The surface this binder covers is mostly β-sheet, with nonpolar side chains lying among polar ones and loops around the rim. It belongs to a DDE-type integrase/transposase/recombinase from Lactobacillaceae, and the sequence here may be just one domain of that protein. All structures and effects on binding described below are computed, not measured in a laboratory.

The target: HLHDLSGVWQTDITYIQLTNHKWVYLATVLDPEKRKVLGYKIGNTRTAELATSALQMALDKHRKPLIIHSDMGSQYTSAEFNIKCQNYGLKHSYSLKGHPYDNG

The starting design, an 83-residue minibinder: MSEITIFVKNPILRALIEAAVRAVRESRGDNPLIRRAHVTADAITVISDGSDDDDDDDQRAIEQFLRALMGLASSDPRVVLRD

Structure prediction before any mutation:
């Protein structure tokens, strides 16, 4: 039944503002059914590499999903991110509005 | 002191971070990373004991804090989203 499908992973960038006008970025890959972070990467720049590193960490430790879901941020529409999804046979799903509560 | 604001859009991730922050504070004996934490609709603000005014020390402390949070969010299925 559909409830038994291998999961959907959610990925996103969390912005962390520092007091000195600097930013730190946290890319995460989340399993919403297990309510668990599967992979993450911390960095000073919001890049496709940040996103692919978080995804790679999750893939290294867990059975791959059918679907990886993200917003339409440039790191997720990038060729680098989508080539990685394609190499692992993942379907890449996007939020249409980037709505924070649906991402989900 | 260091103050950071974590802008979390995903409500599941937000709940995981809130629970991890609480767990770090409750284990505070050997963990100087968190003095205070405040949660709002759009953000989690954390005040750290880890550094004074040095920018390089602040970033290192924040990265260490974030790794601690992610460790809890990655490995502890009992991190309670409501509590």
């Amino acid at each position: 039944h559909l409830h038994d499908l291998s999961g959907v992973w959610q990925t996103d960038i969390t912005y962390i503002q520092l007091t000195n006008h600097k930013w730190v970025y946290l890319a995460t890959v989340l399993d919403p059914e297990k309510r668990k972070v599967l992979g993450y990467k911390i960095g000073n720049t919001r890049t496709a590499e940040l996103a692919t590193s978080a995804l790679q960490m999750a893939l290294d430790k867990h059975r791959k999903p059918l679907i990886i879901h993200s917003d339409m941020g440039s790191q997720y529409t990038s060729a680098e991110f989508n080539i990685k999804c394609q190499n692992y046979g993942l379907k890449h799903s996007y939020s249409l509005k980037g709505h924070p509560y649906d991402n989900g | 002191m260091s103050e950071i604001t974590i802008f979390v859009k995903n409500p599941i991730l937000r709940a995981l971070i809130e629970a991890a922050v609480r767990a770090v504070r409750e284990s505070r004996g050997d963990n100087p990373l968190i003095r205070r934490a405040h949660v709002t609709a759009d953000a989690i603000t954390v005040i750290s004991d880890g550094s004074d005014d040095d920018d390089d020390d602040d970033q290192r402390a924040i990265e260490q804090f974030l790794r601690a949070l992610m460790g809890l969010a990655s490995s502890d299925p009992r991190v309670v989203l409501r509590d």

Each step makes one or two replacements in the parent, the best design so far.

The first step is Glu3Arg/Ile4Met, in the binder's first strand. Glu3 has no steady contact with the target, while Ile4 rests on the target's Leu18. The pair is predicted to be neutral and is not kept. Arg3 makes a backbone-to-backbone hydrogen bond with target Thr19 and Met4 turns to target Ile16, but the binder's Asp55 lets go of target Asn20, so gains and losses may cancel.

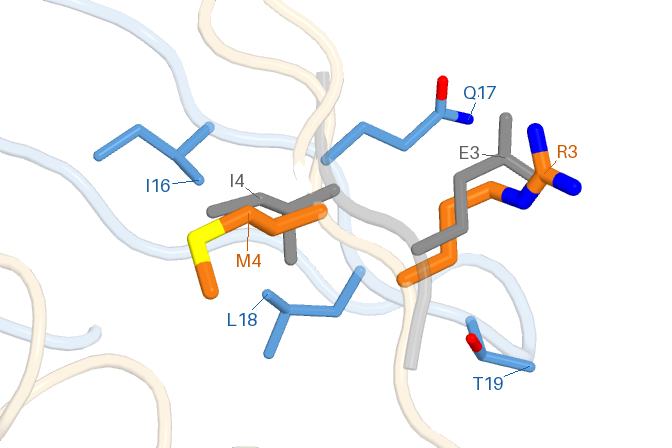
Glu3Arg/Ile4Met, with old side chains in gray, new ones in orange, and target Ile16, Gln17, Leu18 and Thr19 in blue. Each close-up shows one of several predicted models, with close polar atoms joined by dashes; the text counts only contacts that most of the models share.

Glu3Ala trims the same unengaged glutamate to a methyl group. The calculation is indifferent, and the parent stays. Ala3 only grazes target Thr19, to which the binder's Asp58 gains a hydrogen bond. The glutamate side chain seems to contribute little.

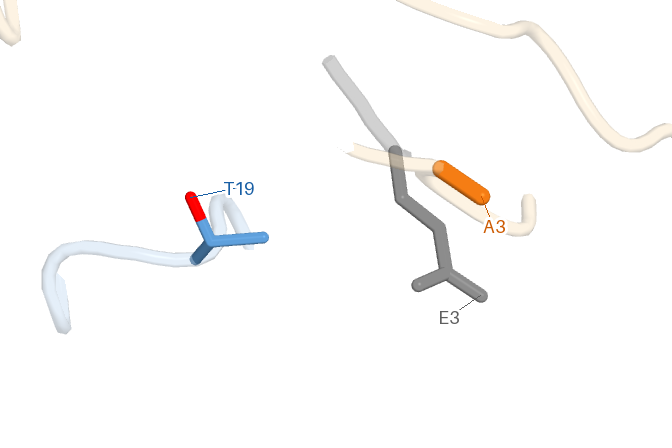
Glu3Ala beside target Thr19.

Asn10Gly removes a side chain that reaches from a binder loop to hydrogen-bond with target Gln10. This is computed to be strongly unfavorable. Gly10 holds nothing steadily and the binder shifts. Despite new contacts elsewhere, its Ile12 leaves target Pro32 and Arg35, and its Leu13 leaves target Thr28. The asparagine probably helps position the first helix, which a flexible glycine would do poorly.

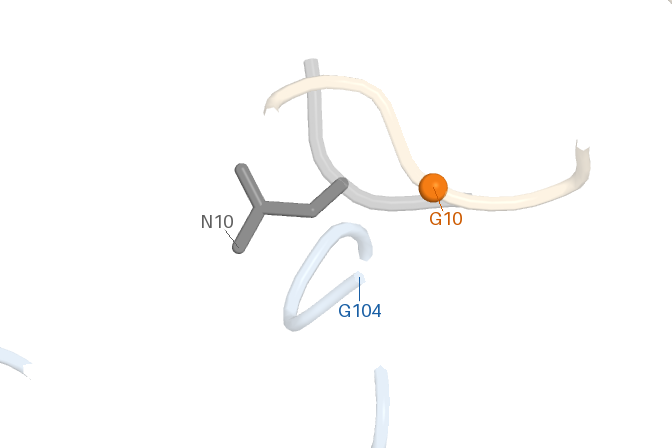
Asn10Gly near target Gly104, with the old binder superimposed on the new pose.

Thr5Ala/Pro11Trp alters the first strand and first helix, at two residues without a steady partner. The predicted effect is neutral, and neither is retained. Ala5 brushes target Ile16, and the binder's Arg67 meets target Ile42. Even a large tryptophan finds no lasting contact, suggesting that position 11 lies outside the interface.

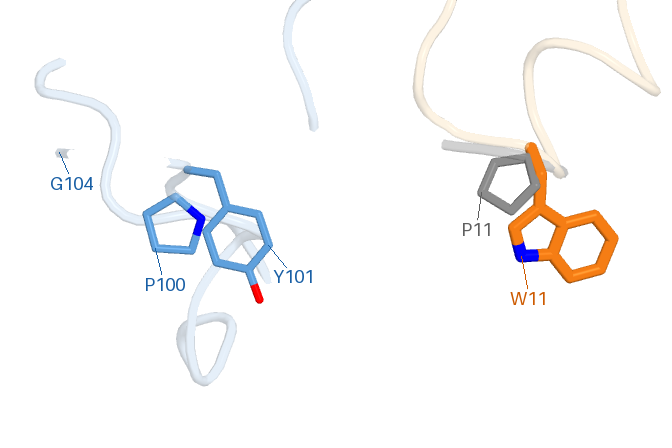
Pro11Trp with target Pro100, Tyr101 and Gly104.

Next is Leu13Ser/Ser74Phe. Leu13, in the first helix, sits against target Thr28 and Leu30, and Ser74, in a loop, against target Val37. By the model, the variant is much less likely to bind. Phe74 spreads over a patch including target Leu38, Tyr40 and Met57, but Ser13 disengages, and the binder's Asn10 and Ile12 lose contacts too. Losing the nonpolar leucine may outweigh what the ring adds, though the two effects are not separated.

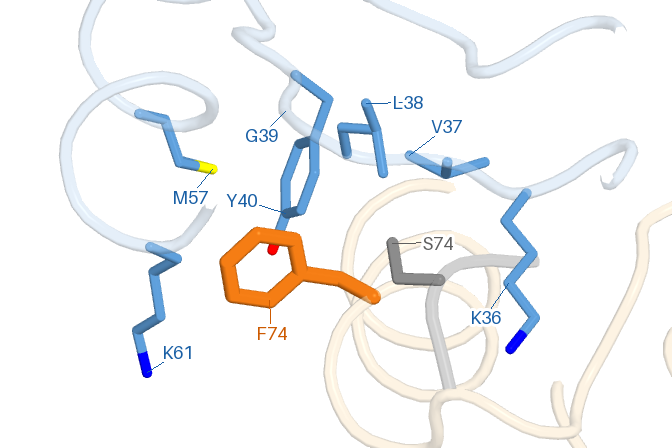
Ser74Phe among target Lys36 through Tyr40, Met57 and Lys61.

Thr5Leu/Ser74Gly enlarges the uninvolved Thr5 and strips away the serine side chain next to target Val37. The calculation sees little difference, so the parent stands. Leu5 lightly touches target Ile16 and Gln17, Gly74 skims target Lys36 and Val37, and the binder's Arg67 settles on target Tyr40. The serine's packing appears dispensable.

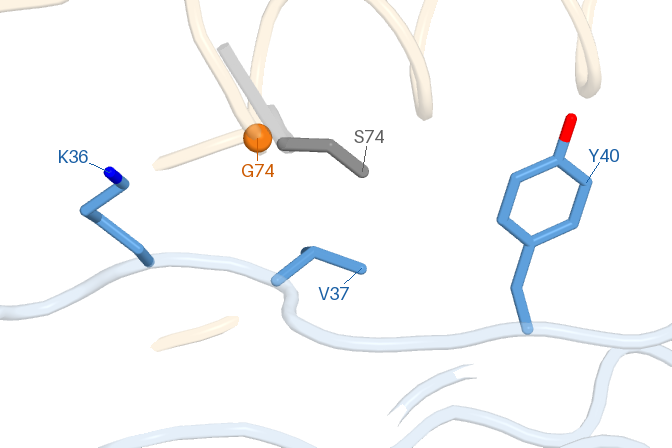
Ser74Gly with target Lys36, Val37 and Tyr40.

Glu3Tyr/Gln59Val replaces the free Glu3 along with a second-helix glutamine that just reaches target Val24 and Asn44. The pair is disfavored by the calculation. Tyr3 finds no stable partner, and although Val59 lies against target Leu18, the binder's Glu63 comes off target Ile42. That loss may matter, but neither replacement can be blamed alone.

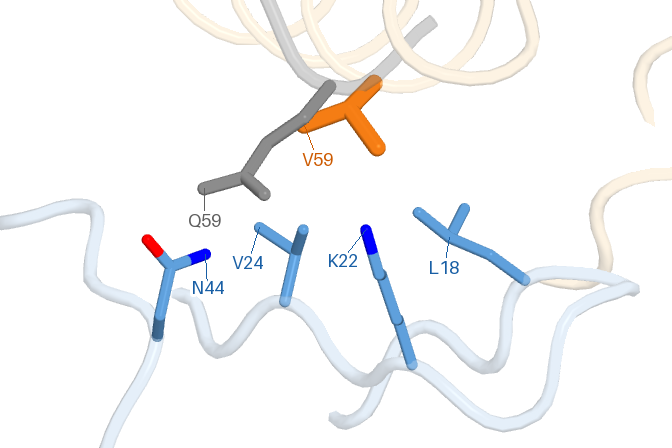
Gln59Val with target Leu18, Lys22, Val24 and Asn44.

Ile4Tyr puts an aromatic ring where isoleucine meets target Leu18. It is predicted to be neutral and is set aside. Tyrosine leans on the same leucine, and taken with the earlier methionine, this suggests that several bulky side chains can do the job.

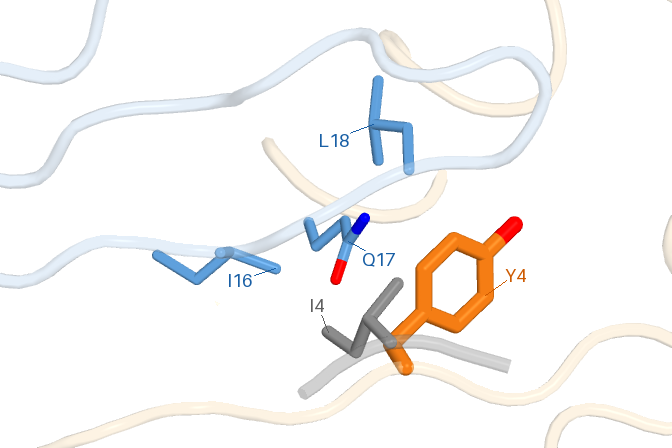
Ile4Tyr alongside target Ile16, Gln17 and Leu18.

Leu66Pro changes a second-helix residue in contact with target Ile42. By the model, binding is about as likely as before, and leucine stays. Pro66 touches target Ile16 and the binder's Glu3 backbone bonds to target Thr19, while contacts with target Asn20 and Val37 are lost. Proline usually strains a helix, so the new backbone bonding may be compensating.

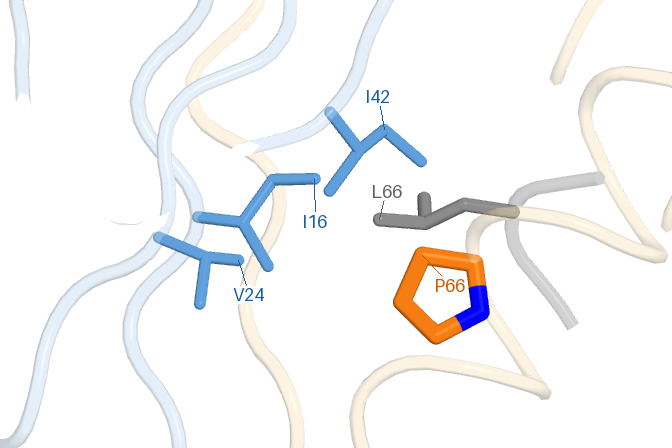
Leu66Pro with target Ile16, Val24 and Ile42.

Glu3Trp/Leu16Phe installs rings at the unengaged Glu3 and at Leu16, a first-helix residue lying along target Arg35 and Lys36. The combination is predicted to be strongly deleterious. Trp3 hardly reaches target Thr19, and Phe16 adds target Val37 to its neighbors. The binder's Asn10 switches from target Gln10 to Asp12, and its Ile12 loses target Pro32 and Arg35. Extra bulk at position 16 may displace the helix, though the tryptophan could share the blame.

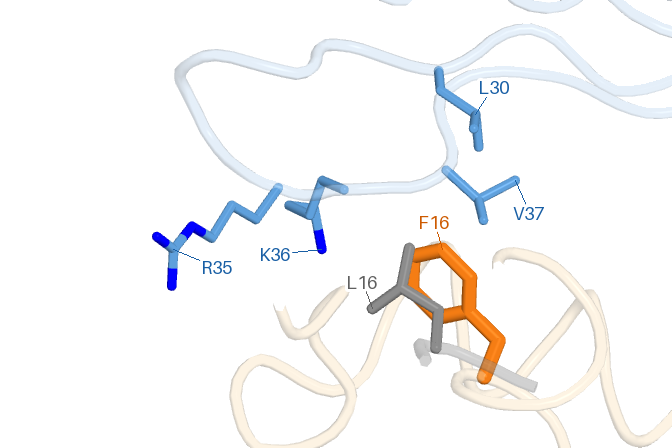
Leu16Phe against target Leu30, Arg35, Lys36 and Val37.

Asp55Glu/Met70Asp changes both ends of the second helix. Asp55 touches and hydrogen-bonds to target Asn20, while Met70 lies on target Leu26, Val37 and Tyr40. The pair is computed to be favorable and becomes the parent.

Glu55 has no steady contact, and Asp70 keeps only Tyr40. The binder shifts, so that its Glu3 and Asp58 hydrogen-bond to target Thr19 and its Asp54 rests against that residue, while its Glu63 leaves target Ile42. Trading a well-packed methionine for a charge would ordinarily be costly, so the benefit plausibly comes from the new seating. Which replacement drives it is unresolved.

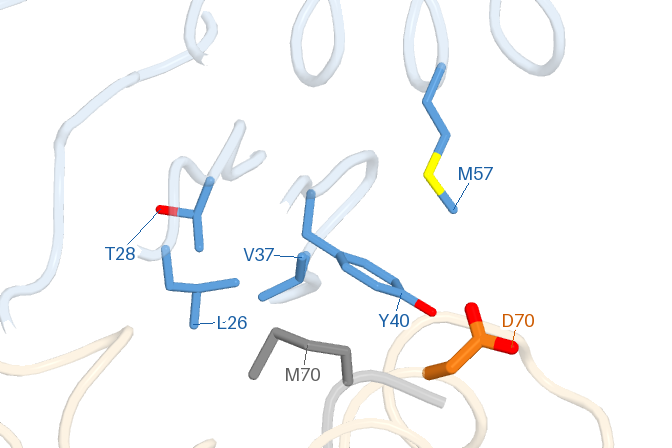
Met70Asp with target Leu26, Thr28, Val37, Tyr40 and Met57.

Glu3Met is tried in this new parent, where the backbone of Glu3 bonds to target Thr19. The computed effect is neutral, and glutamate remains. Met3 makes the same bond, as expected of an interaction that uses the main chain.

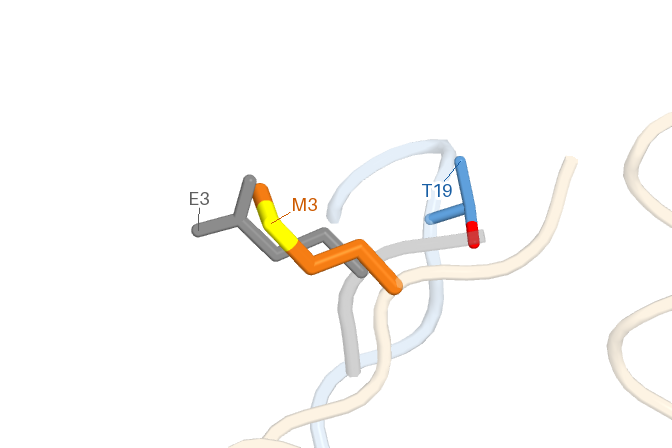
Glu3Met next to target Thr19.

Thr5Ile/Gly71Ala follows. Thr5 now pairs its backbone with that of target Gln17, and Gly71, in the second helix, has no regular partner. The calculation neither favors nor disfavors the change, which is dropped. Ile5 preserves the pairing, probably because it needs no particular side chain, and Ala71 stays free. Added packing elsewhere, on target Ile16, Lys36 and Ile42, brings no evident benefit.

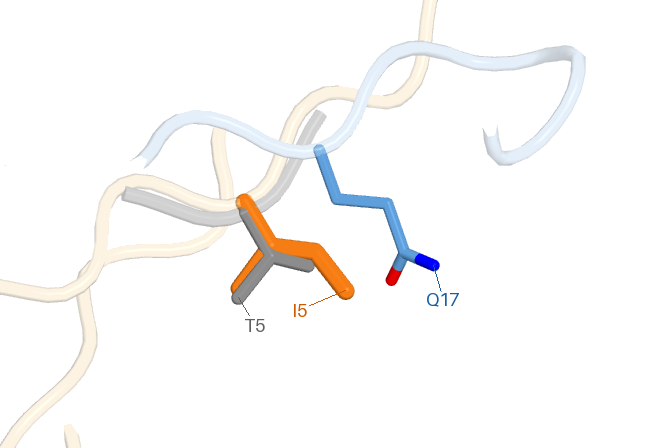
Thr5Ile beside target Gln17.

Ser48Leu alters a residue in the binder's third strand, clear of the target. It is predicted to be neutral and is not carried forward. Leucine is apparently just as far out of reach. Elsewhere, the binder's Ser2 picks up target Thr19 and its Ile4 loses target Ile16.

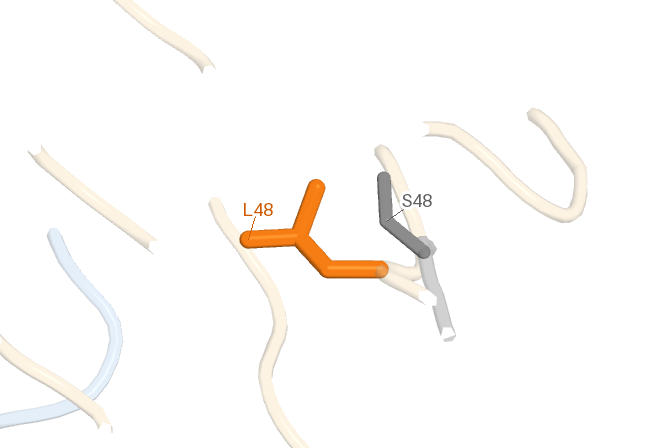
Ser48Leu, with no target residue near enough to draw.

Val8Pro falls in the loop just after the first strand, where valine makes glancing contact with target Thr14. The replacement is favored by the calculation and joins the parent. Proline touches Thr14 just as lightly, but the binder's Lys9 gains a salt bridge with target Asp71, and its Phe65 meets target Ile16. Proline restricts the backbone, and may hold the loop in a shape that presents the lysine.

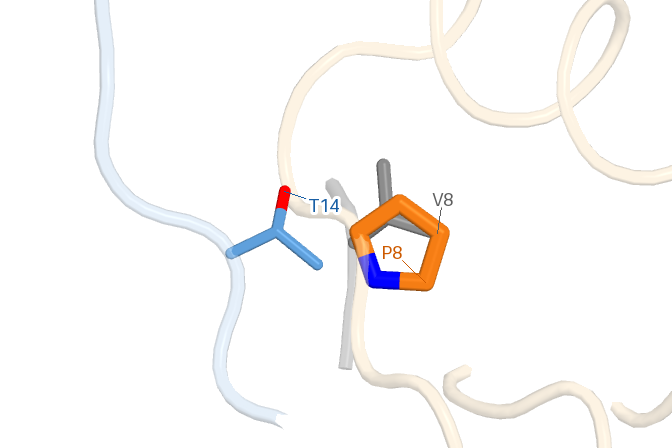
Val8Pro near target Thr14.

Leu13Met lengthens a side chain that, in this parent, rests on target Thr28. It is computed to be unfavorable. Methionine reaches target Leu30 and Val37 as well as Thr28, so the contacts alone do not explain the result. Perhaps branched leucine fits better than either a flexible methionine or the earlier small serine.

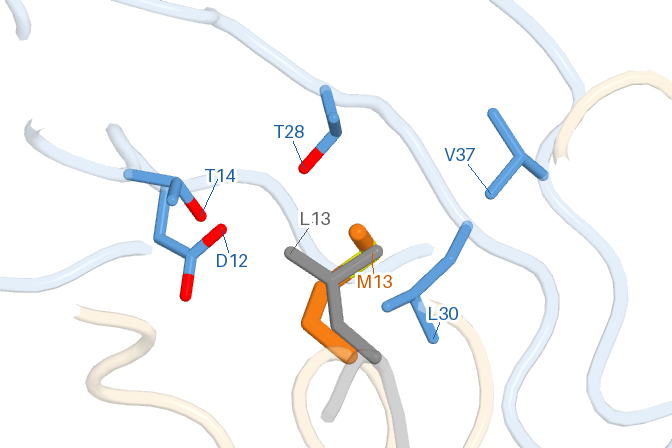
Leu13Met among target Asp12, Thr14, Thr28, Leu30 and Val37.

Leu16Gln/Asp57Arg makes the residue lying along target Arg35 and Lys36 polar, and reverses the charge of a second-helix residue with no steady contact. The calculation strongly disfavors this pair. Gln16 hydrogen-bonds to the Arg35 backbone and touches target Val37, Arg57 stays unengaged, and the binder's Asp58 loses its packing with target Thr19. Leucine may better suit the nonpolar stems of arginine and lysine, although Arg57 could also be disturbing its neighbor.

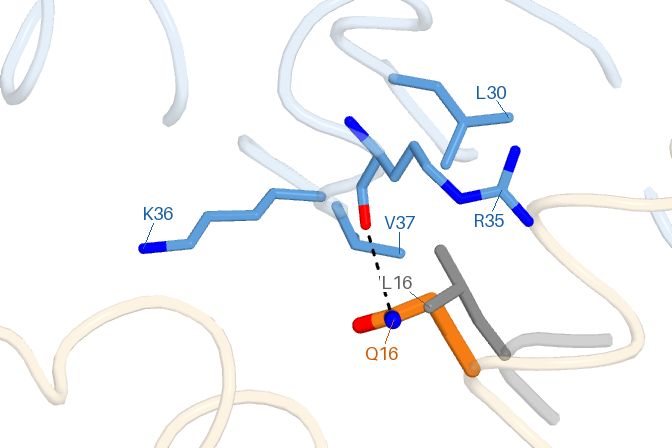
Leu16Gln with target Leu30, Arg35, Lys36 and Val37.

Asp58Glu/Asp70Val replaces two second-helix aspartates. Asp58 nestles against target Leu18 and Thr19, with hydrogen bonding that includes the threonine's backbone, and Asp70 touches target Tyr40. By the model, this variant is far less likely to bind. Val70 contacts target Val37 and Tyr40, but Glu58 merely grazes Leu18, and the binder's Asp54, Phe65 and Leu69 all lose packing. Glutamate may be too long for the site at Thr19, or valine may undo the seating that arrived with Asp55Glu/Met70Asp.

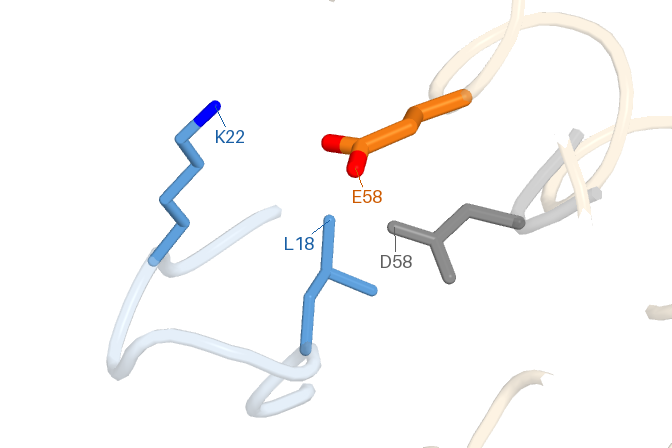
Asp58Glu near target Leu18 and Lys22, with the old binder superimposed on the new pose.

Phe7Pro changes a first-strand residue that pairs its backbone with target Tyr15 and lies against both Tyr15 and Trp23. It is predicted to be highly deleterious. The variant cannot be placed on the target with confidence, so its contacts are unknown. Proline lacks both an aromatic ring and a backbone NH, and so probably disrupts packing and strand pairing together.

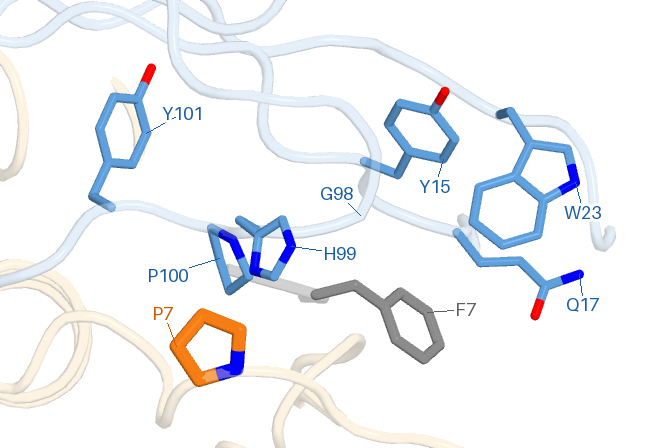
Phe7Pro, overlaid on the earlier design's pose, with target residues including Tyr15, Gln17, Trp23 and Tyr101.

The best design overall carries Val8Pro/Asp55Glu/Met70Asp. By the model it is much more likely to bind than the starting design, and its interface is predicted with confidence.

Its sequence: MSEITIFPKNPILRALIEAAVRAVRESRGDNPLIRRAHVTADAITVISDGSDDDEDDDQRAIEQFLRALDGLASSDPRVVLRD

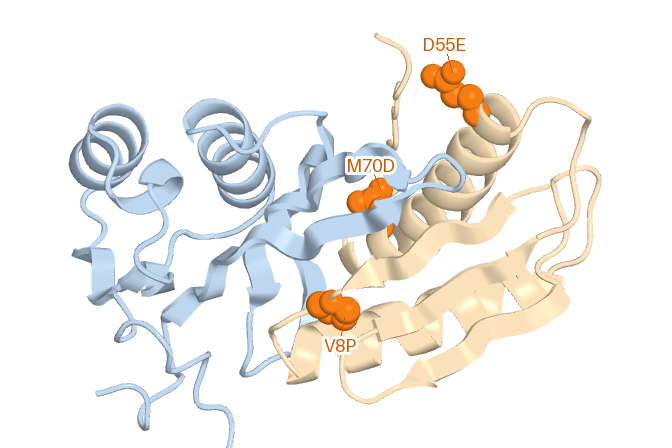
The final complex, with the target in pale blue, the binder in pale orange and the side chains from Val8Pro/Asp55Glu/Met70Asp as orange spheres.

Against this target, the predictions favor a binder strand whose backbone, at positions 3, 5 and 7, pairs with target Thr19, Gln17 and Tyr15. Positions 3 and 5 accept varied side chains, although aromatics at 3 appear only in disfavored pairs. Position 4 takes several bulky residues, and position 7 is best kept as phenylalanine, with proline to be avoided. In the following loop, by contrast, proline at 8 is favored, with Lys9 reaching target Asp71 and Asn10 bonding to target Gln10.

On the first helix, the favored arrangement is medium-sized and branched: Ile12, Leu13 and Leu16 over the patch around target Thr28, Leu30 and Arg35. On the second, it is a short Asp58 at target Thr19, Glu55 together with Asp70, and nonpolar residues at 62, 65, 66 and 69 over the sheet. The calculations argue against glycine at 10 and methionine at 13 and, less certainly because they come in pairs, against serine at 13, phenylalanine or glutamine at 16, glutamate at 58, and valine at 59 or 70. Extra packing alone is a poor guide here, and the predictions favor keeping the strand, loop and helices seated together.